The target is a putative transcriptional regulator from Bacillus, possibly a single domain of the full protein. Its site combines a helical surface rich in charged side chains with neighbouring loops, and the binder is an antibody Fv.

Target sequence: MKKSEQILEAIDELTKEKGFPPSVREIGERVGLKSSSTTKGHLDRLRKKGLVDWEEGKPRTLHILYKEKATI

Starting design: VH: QVQLQESGPGLVAPSQSLSITCTVSGFSLTLFDVNWVRQPPGKGLEWLGMISKKGTTYYNSALKSRLSISKDNSKSQVFLKMNSLHTDDTARYYCARQFNVFLDYWGQGTTVTVSS VL: DIVLTQSPASLSASVGETVTITCRASGNENYRIAWYQQKQGKSPQLLVYYISFLADGVPSRFSGSGSGTQYSLKINSLQPDDFGSYYCQHMYNNKFTFGGGTKLEIK

The predicted pose of the binder on its target:
Amino acid sequence: MKKSEQILEAIDELTKEKGFPPSVREIGERVGLKSSSTTKGHLDRLRKKGLVDWEEGKPRTLHILYKEKATI
Amino acid sequence: QVQLQESGPGLVAPSQSLSITCTVSGFSLTLFDVNWVRQPPGKGLEWLGMISKKGTTYYNSALKSRLSISKDNSKSQVFLKMNSLHTDDTARYYCARQFNVFLDYWGQGTTVTVSS
Amino acid sequence: DIVLTQSPASLSASVGETVTITCRASGNENYRIAWYQQKQGKSPQLLVYYISFLADGVPSRFSGSGSGTQYSLKINSLQPDDFGSYYCQHMYNNKFTFGGGTKLEIK
């Protein structure tokens, strides 16, 4: 499983366990990354791809972006 | 347009089983978790359980022995089964879509009356 | 499991008044409480998420706040459309918990 997919899964699982979005450090610990800067780098790339987002200046707002499809 | 619609039996006798179907549209069950919530007449909301997008289920601890939740992703349907009904199970039953840790879209609900 | 205790259970108020509804969590964590509004005969609707963020289309006279064990929903300048029931909620360990509800009635 690619590290980016592991990070998306960790965000989802940790959010449901905790009741709120995880920190960068908590994500890194879950997926086995030792550096918060490395974890942040993955998050920045996922955001650029439109797979996660957060609100600047508002803590704990990290979330996965779901693309809804019409049922045909 | 996201929609959820519950369909249930209306009237059920005590000790029998309840089966309710939630039909969803406007989103995929492979991308969103779905939750079941009930509301007895004149009372508050009670969470029953959920089925995750990956098919994992979690239940209200007090009701776990009587509940079963399943889904059919290809039919866009989520199923609730509750065994050994009591008159106290009379309620309006809702299905609701989960976004993060909140319920952002709710069905209209279906009323189930448990009575002889 | 976490218990959410809402107060008051019911409240009478007039149009134009300001009311506050509270939700107390039995745990000592900093929970991300959501609030739902349920008008008579209708399904609940998400009103506030993550303590203080308004759902789309919710007027700014609604505000949420709190931390630790105490959370509040404040409704300024009550309108006729605001009467109904209000529920707080959180999710922890893959399970949802609702408060007992607060019925807001016209005086």

The helical part of the site includes E9, D12, E13 and T15 through K18, while the loops supply G19 through P21 and H63 through Y66. Target residues have no prefix; H: and L: mark the binder's heavy and light chains, each numbered sequentially rather than by an antibody scheme. All structures and binding effects here are computed, not measured. Each round alters the template, the best design so far.

## Round 1: Both CDR2 loops

H:K53 in CDR-H2 forms a salt bridge with D12 but lies near the like-charged K16, and L:F53 in CDR-L2 rests against K58. What does H:K53Y + L:F53S do?

Result: Predicted affinity is higher, and both changes enter the template. The tyrosine only grazes D12, and the serine has no lasting contact. Relief of charge repulsion may contribute, but this round cannot separate the two changes.

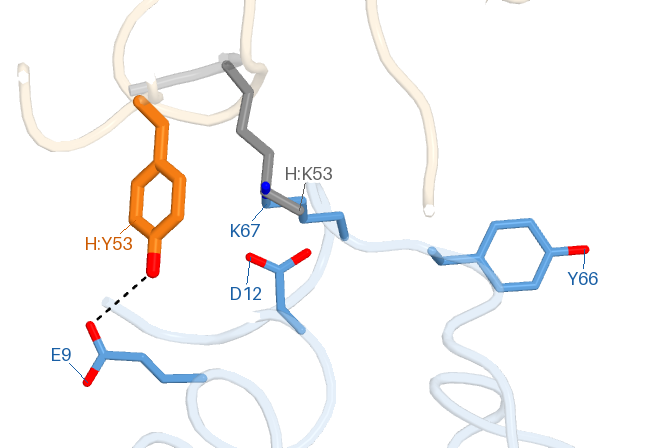
H:K53Y, with the old side chain in gray, the new one in orange, and target residues E9, D12, Y66 and K67 in blue. The close-ups each come from a single predicted structure, whose polar contacts are dashed; the text counts only contacts that most of the models share.

## Round 2: CDR-H2 and CDR-L3

H:Y53 grazes D12, while L:N94 in CDR-L3 lies against K16 and shares a backbone hydrogen bond with it. How does H:Y53M + L:N94D fare?

Result: The modelled interaction gets much weaker, so the template stays. Methionine reaches Y66, and aspartate keeps the K16 contacts, which leaves the drop unexplained. An added negative charge near E13 and E17 could be costly, though either change may be responsible.

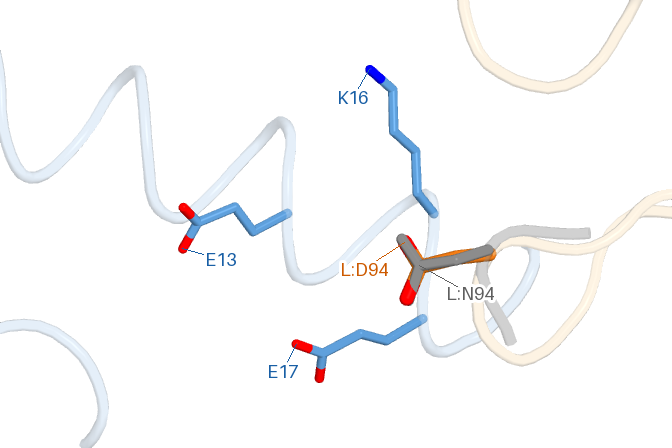
L:N94D beside target residues E13, K16 and E17.

## Round 3: Threonine at L:52

L:S52 in CDR-L2 has no persistent contact with the target. Does the extra methyl group of L:S52T matter?

Result: Predicted affinity is about the same, and serine stays. Threonine also makes no lasting contact, which probably explains the indifference.

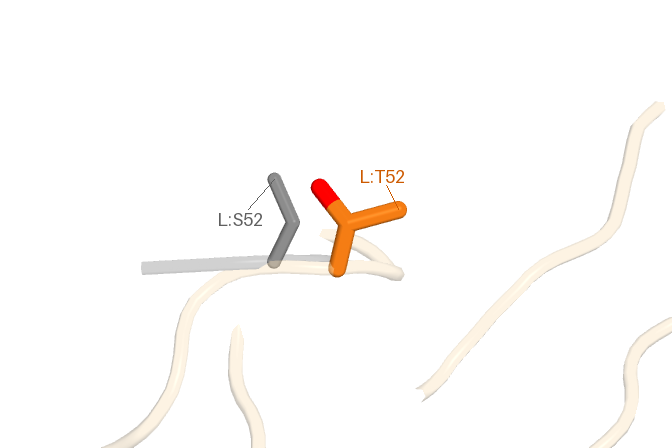
L:S52T, with no target residue near enough to be drawn.

## Round 4: Tyrosine at H:31

H:L31 in CDR-H1 brushes K67 and E68. What comes of introducing a ring with H:L31Y?

Result: The modelled interaction is essentially unchanged, and the template stands. Tyrosine brushes Y66 and K69 instead, apparently trading one marginal contact for another.

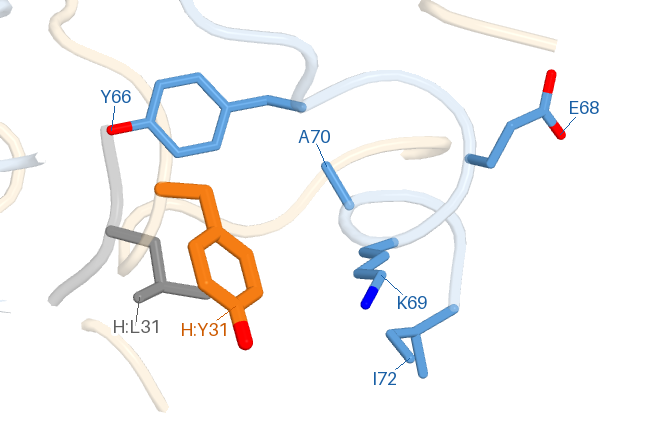
H:L31Y near target residues Y66, E68 and K69.

## Round 5: Phenylalanine at L:32

L:R32 in CDR-L1 leans on F20 and hydrogen-bonds to the backbone of R60. What happens with L:R32F?

Result: This is about as good a predicted binder, and arginine stays. The ring lies against F20 and P21, so added nonpolar contact may offset the lost hydrogen bond.

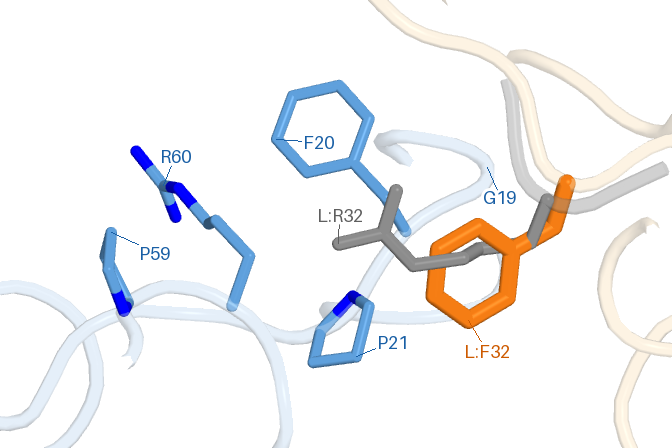
L:R32F with target residues F20, P21 and R60.

## Round 6: Tryptophan at L:92

L:Y92 in CDR-L3 rests against K18. How does the larger ring of L:Y92W affect the complex?

Result: Predicted stability hardly moves, and the change is set aside. Tryptophan rests on the same lysine without finding another partner.

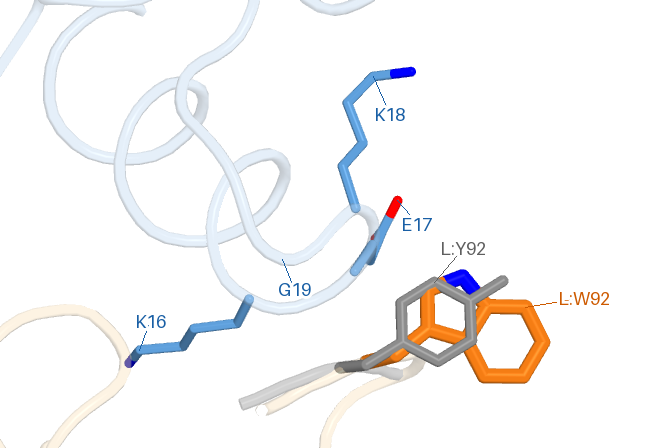
L:Y92W alongside target residues K16 through G19.

## Round 7: Asparagine at L:32

L:R32 still touches F20 and the R60 backbone. What if L:R32N puts a short, neutral amide there?

Result: Predicted affinity stays roughly level, and the template is kept. Asparagine gives up both contacts and hydrogen-bonds to the backbone of G19, seemingly an even exchange.

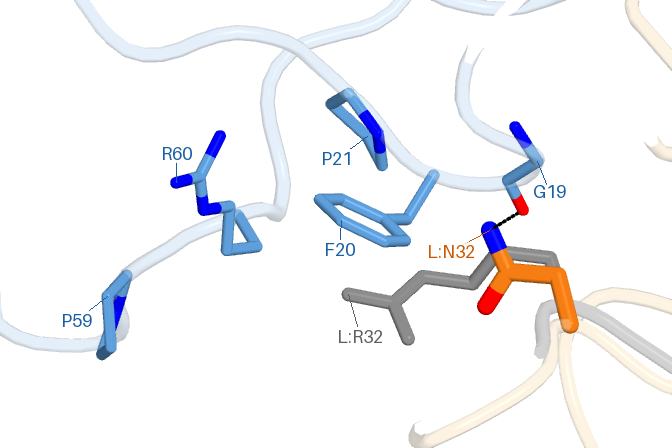
L:R32N near target residues G19, F20 and R60.

## Round 8: Histidine at L:92

L:Y92H replaces the tyrosine lying on K18 with a smaller, polar ring. Which way does the prediction go?

Result: The modelled interaction is about as strong as before, so tyrosine remains. Histidine also contacts K18, suggesting that ring size matters little here.

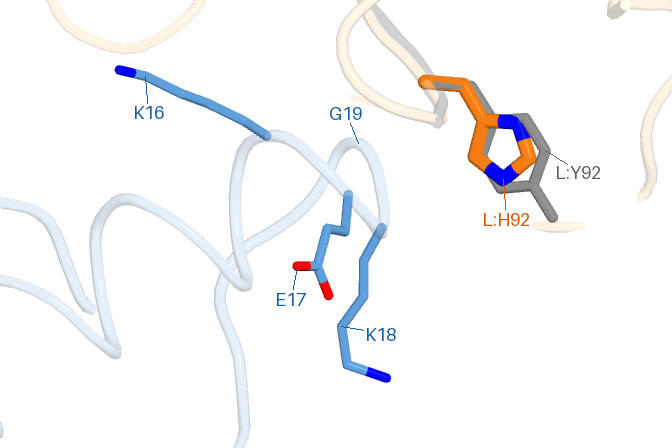
L:Y92H beside target residues K16 through G19.

## Round 9: Glutamine at L:32

Glutamine carries its amide one carbon farther out than asparagine. What does L:R32Q do in place of the arginine that meets F20 and the R60 backbone?

Result: There is no appreciable shift in predicted affinity, and arginine is retained. Glutamine sits against F20 and P21, as phenylalanine does. Removing the positive charge seems insufficient for a gain.

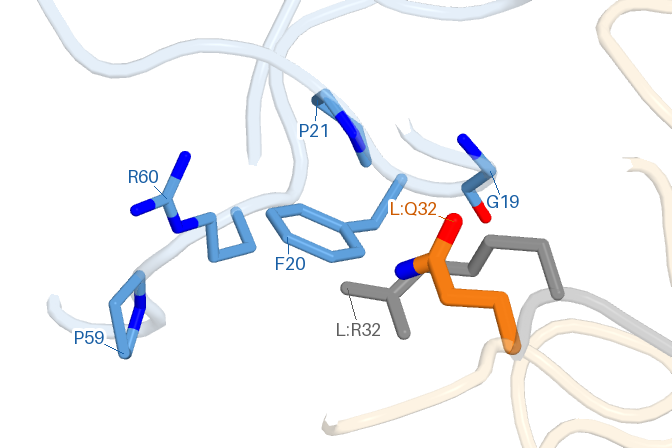
L:R32Q among target residues F20, P21 and R60.

## Round 10: Leucine at L:92

L:Y92 meets K18 with an aromatic side chain. What follows when L:Y92L makes it aliphatic?

Result: The variant is a comparable predicted binder and is not adopted. Leucine keeps the K18 contact, and elsewhere H:F99 picks up K67. The hydrocarbon stretch of K18 apparently accepts varied bulky neighbours.

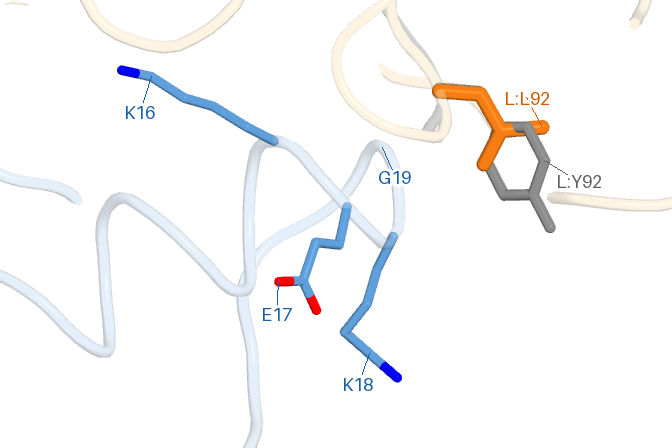
L:Y92L next to target residues K16 through G19.

## Round 11: Glutamate at L:32

L:R32E reverses the charge of the residue touching F20 and the R60 backbone. How does the complex respond?

Result: The change is predicted to improve binding and joins the template. Glutamate fits against F20, P21 and H63 and hydrogen-bonds to H63, while its backbone bonds to that of G19. Phenylalanine, asparagine and glutamine all miss H63, so the likely advantage is a carboxylate, a good hydrogen-bond acceptor, on a side chain long enough to reach the histidine.

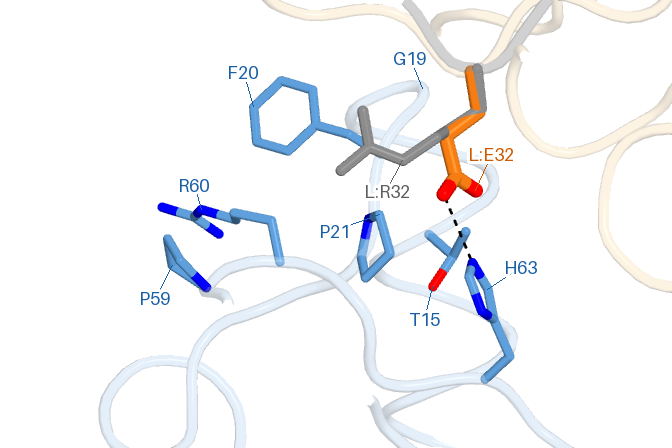
L:R32E with target residues G19, F20, P21 and H63.

## Round 12: Glutamine at L:50

L:Y50 in CDR-L2 lies against H63. What is the effect of exchanging its ring for a flexible amide, L:Y50Q?

Result: Predicted affinity is lower, and tyrosine stays. Glutamine holds no steady contact. The bond from L:E32 to G19, the bond from H:N100 to the I64 backbone and the contact of L:E29 with F20 also vanish, and H:D33 comes near the like-charged D12. The ring may therefore help seat the wider interface.

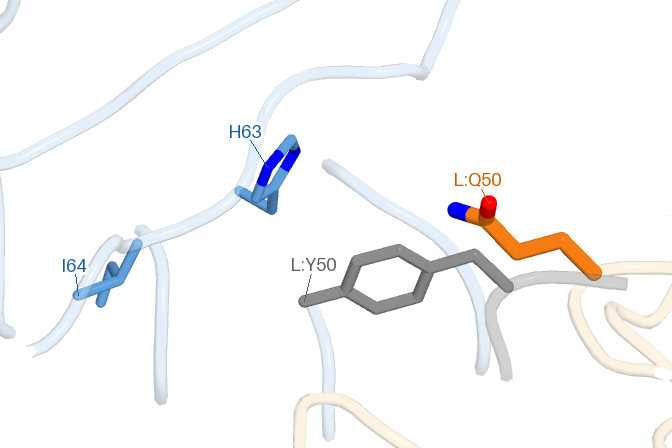
L:Y50Q near target residues H63 and I64.

## Round 13: Tyrosine at H:32

H:F32 in CDR-H1 only skims K67 in this template. What does the hydroxyl added by H:F32Y do?

Result: Predicted binding is much the same, and the template is unaltered. Tyrosine settles against K67 and E68 and hydrogen-bonds to E68. That bond may merely replace bonds to water, so extra contact need not mean a gain.

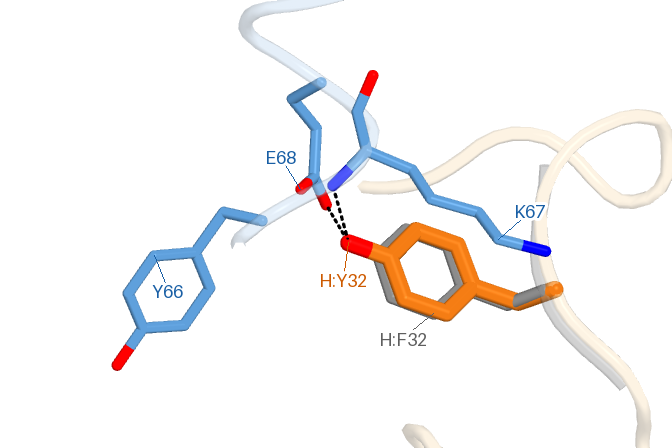
H:F32Y beside target residues Y66, K67 and E68.

## Round 14: CDR-H3 and CDR-L1

H:D104 in CDR-H3 has no lasting target contact here, and L:Y31 in CDR-L1 lightly touches K18 and G19. Where does H:D104Y + L:Y31N lead?

Result: The pair is predicted to destabilize the complex greatly and is dropped. The new tyrosine just brushes Y66, and the asparagine G19. L:N30 replaces L:E29 against F20, while the hydrogen bonds from L:E32 to H63 and from H:N100 to the I64 backbone disappear. One or both original residues may support loop shape, but their effects cannot be told apart.

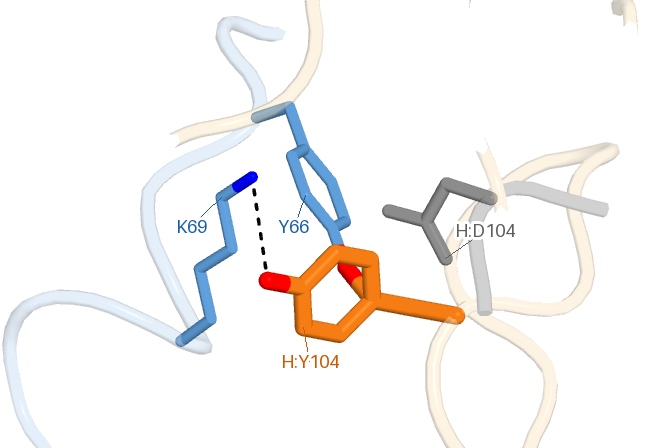
H:D104Y with target residues Y66 and K69.

## Round 15: Isoleucine at L:96

L:F96 in CDR-L3 makes no sustained contact with the target. Does L:F96I make a difference?

Result: Predicted affinity holds about steady, and phenylalanine remains. Isoleucine likewise finds no partner on the target. H:N100 again loses its bond to the I64 backbone, suggesting that this loss alone does not explain rounds 12 and 14.

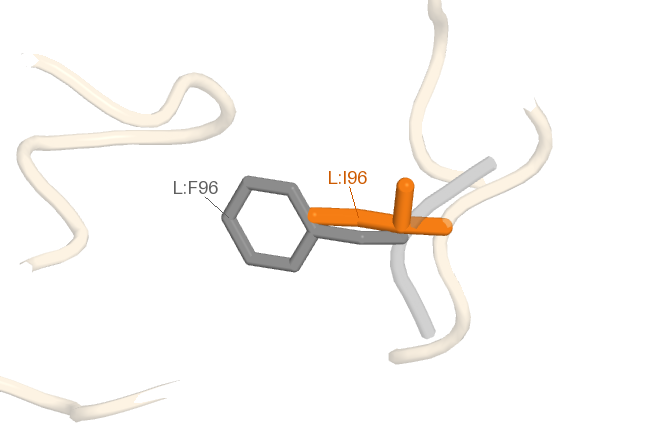
L:F96I, with no target residue within drawing distance.

## Round 16: Lysine at H:53

H:Y53 makes glancing contact with E9 and D12. What happens when H:Y53K restores the starting residue?

Result: The modelled interaction gets stronger, and this becomes the template. Lysine now forms a salt bridge with E9, rather than D12 as at the start. H:F99 gains contact with I64 and H:F102 with Y66, and H:N100 switches its hydrogen bond from I64 to D12. Meanwhile, L:E32 stops packing against F20, and L:N94 against K16.

Charge pairing plausibly drives the gain. Round 1 may owe its improvement to L:F53S, or the value of lysine may depend on the surrounding design.

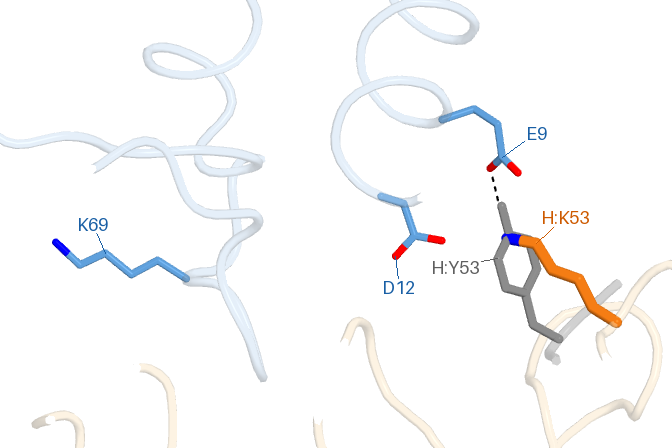
H:Y53K near target residues E9, D12 and K69.

## Round 17: Within CDR-H3

H:N100 hydrogen-bonds to D12, and H:F102 rests on Y66. How does H:N100L + H:F102Y compare?

Result: It is a far poorer predicted binder, so the template is kept. Leucine presses against D12 and I64, and tyrosine has no stable contact. H:F99 loses I64 and L:Y31 loses G19 and F20, although L:E32 regains F20. Covering a carboxylate with a nonpolar group could be costly, as could losing the ring contact with Y66; neither change is tested alone.

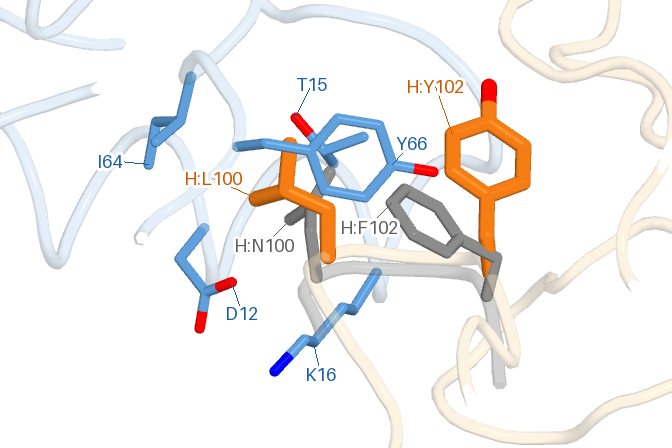
H:N100L + H:F102Y among target residues D12, T15, K16, I64 and Y66.

## What the target wants

The best design is the template from round 16. It differs from the start only by L:R32E + L:F53S, yet its predicted affinity is far higher, and its interface is modelled with confidence.

Final design: VH: QVQLQESGPGLVAPSQSLSITCTVSGFSLTLFDVNWVRQPPGKGLEWLGMISKKGTTYYNSALKSRLSISKDNSKSQVFLKMNSLHTDDTARYYCARQFNVFLDYWGQGTTVTVSS VL: DIVLTQSPASLSASVGETVTITCRASGNENYEIAWYQQKQGKSPQLLVYYISSLADGVPSRFSGSGSGTQYSLKINSLQPDDFGSYYCQHMYNNKFTFGGGTKLEIK

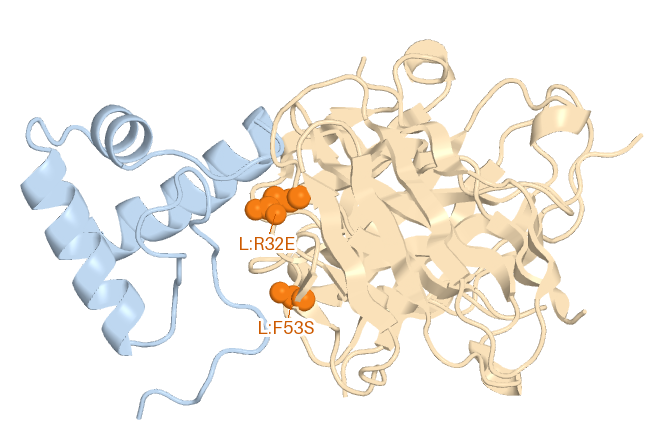
The whole final complex, with the target in pale blue, the binder in pale orange, and side chains that differ from the start as orange spheres.

Along the helix, the predictions favor complementary charge, most directly a lysine at H:53 facing E9. In the final model H:K54 also pairs with E9, H:D33 pairs with K16, and H:N100 gives D12 a polar partner. H:V101 and L:M91 add nonpolar contact around K16, while L:N93 and L:N94 bond to the target's backbone, though none of these supporting residues is tested alone.

At the loops, the predictions favor glutamate at L:32 and the tyrosine ring at L:50, both meeting H63. The aromatic H:F99, H:F102 and L:Y49 gather around Y66, which also hydrogen-bonds to H:D104. A small serine suffices at L:53, L:92 accepts several bulky side chains, and the changes tried at H:31, H:32, L:52 and L:96 matter little.

The predictions argue against L:Y50Q, and strongly against H:Y53M + L:N94D, H:D104Y + L:Y31N and H:N100L + H:F102Y, each judged only as a pair. Overall, they favor a binder that matches the helix's charges, offers H63 both a carboxylate and a ring, and keeps CDR-H3 intact.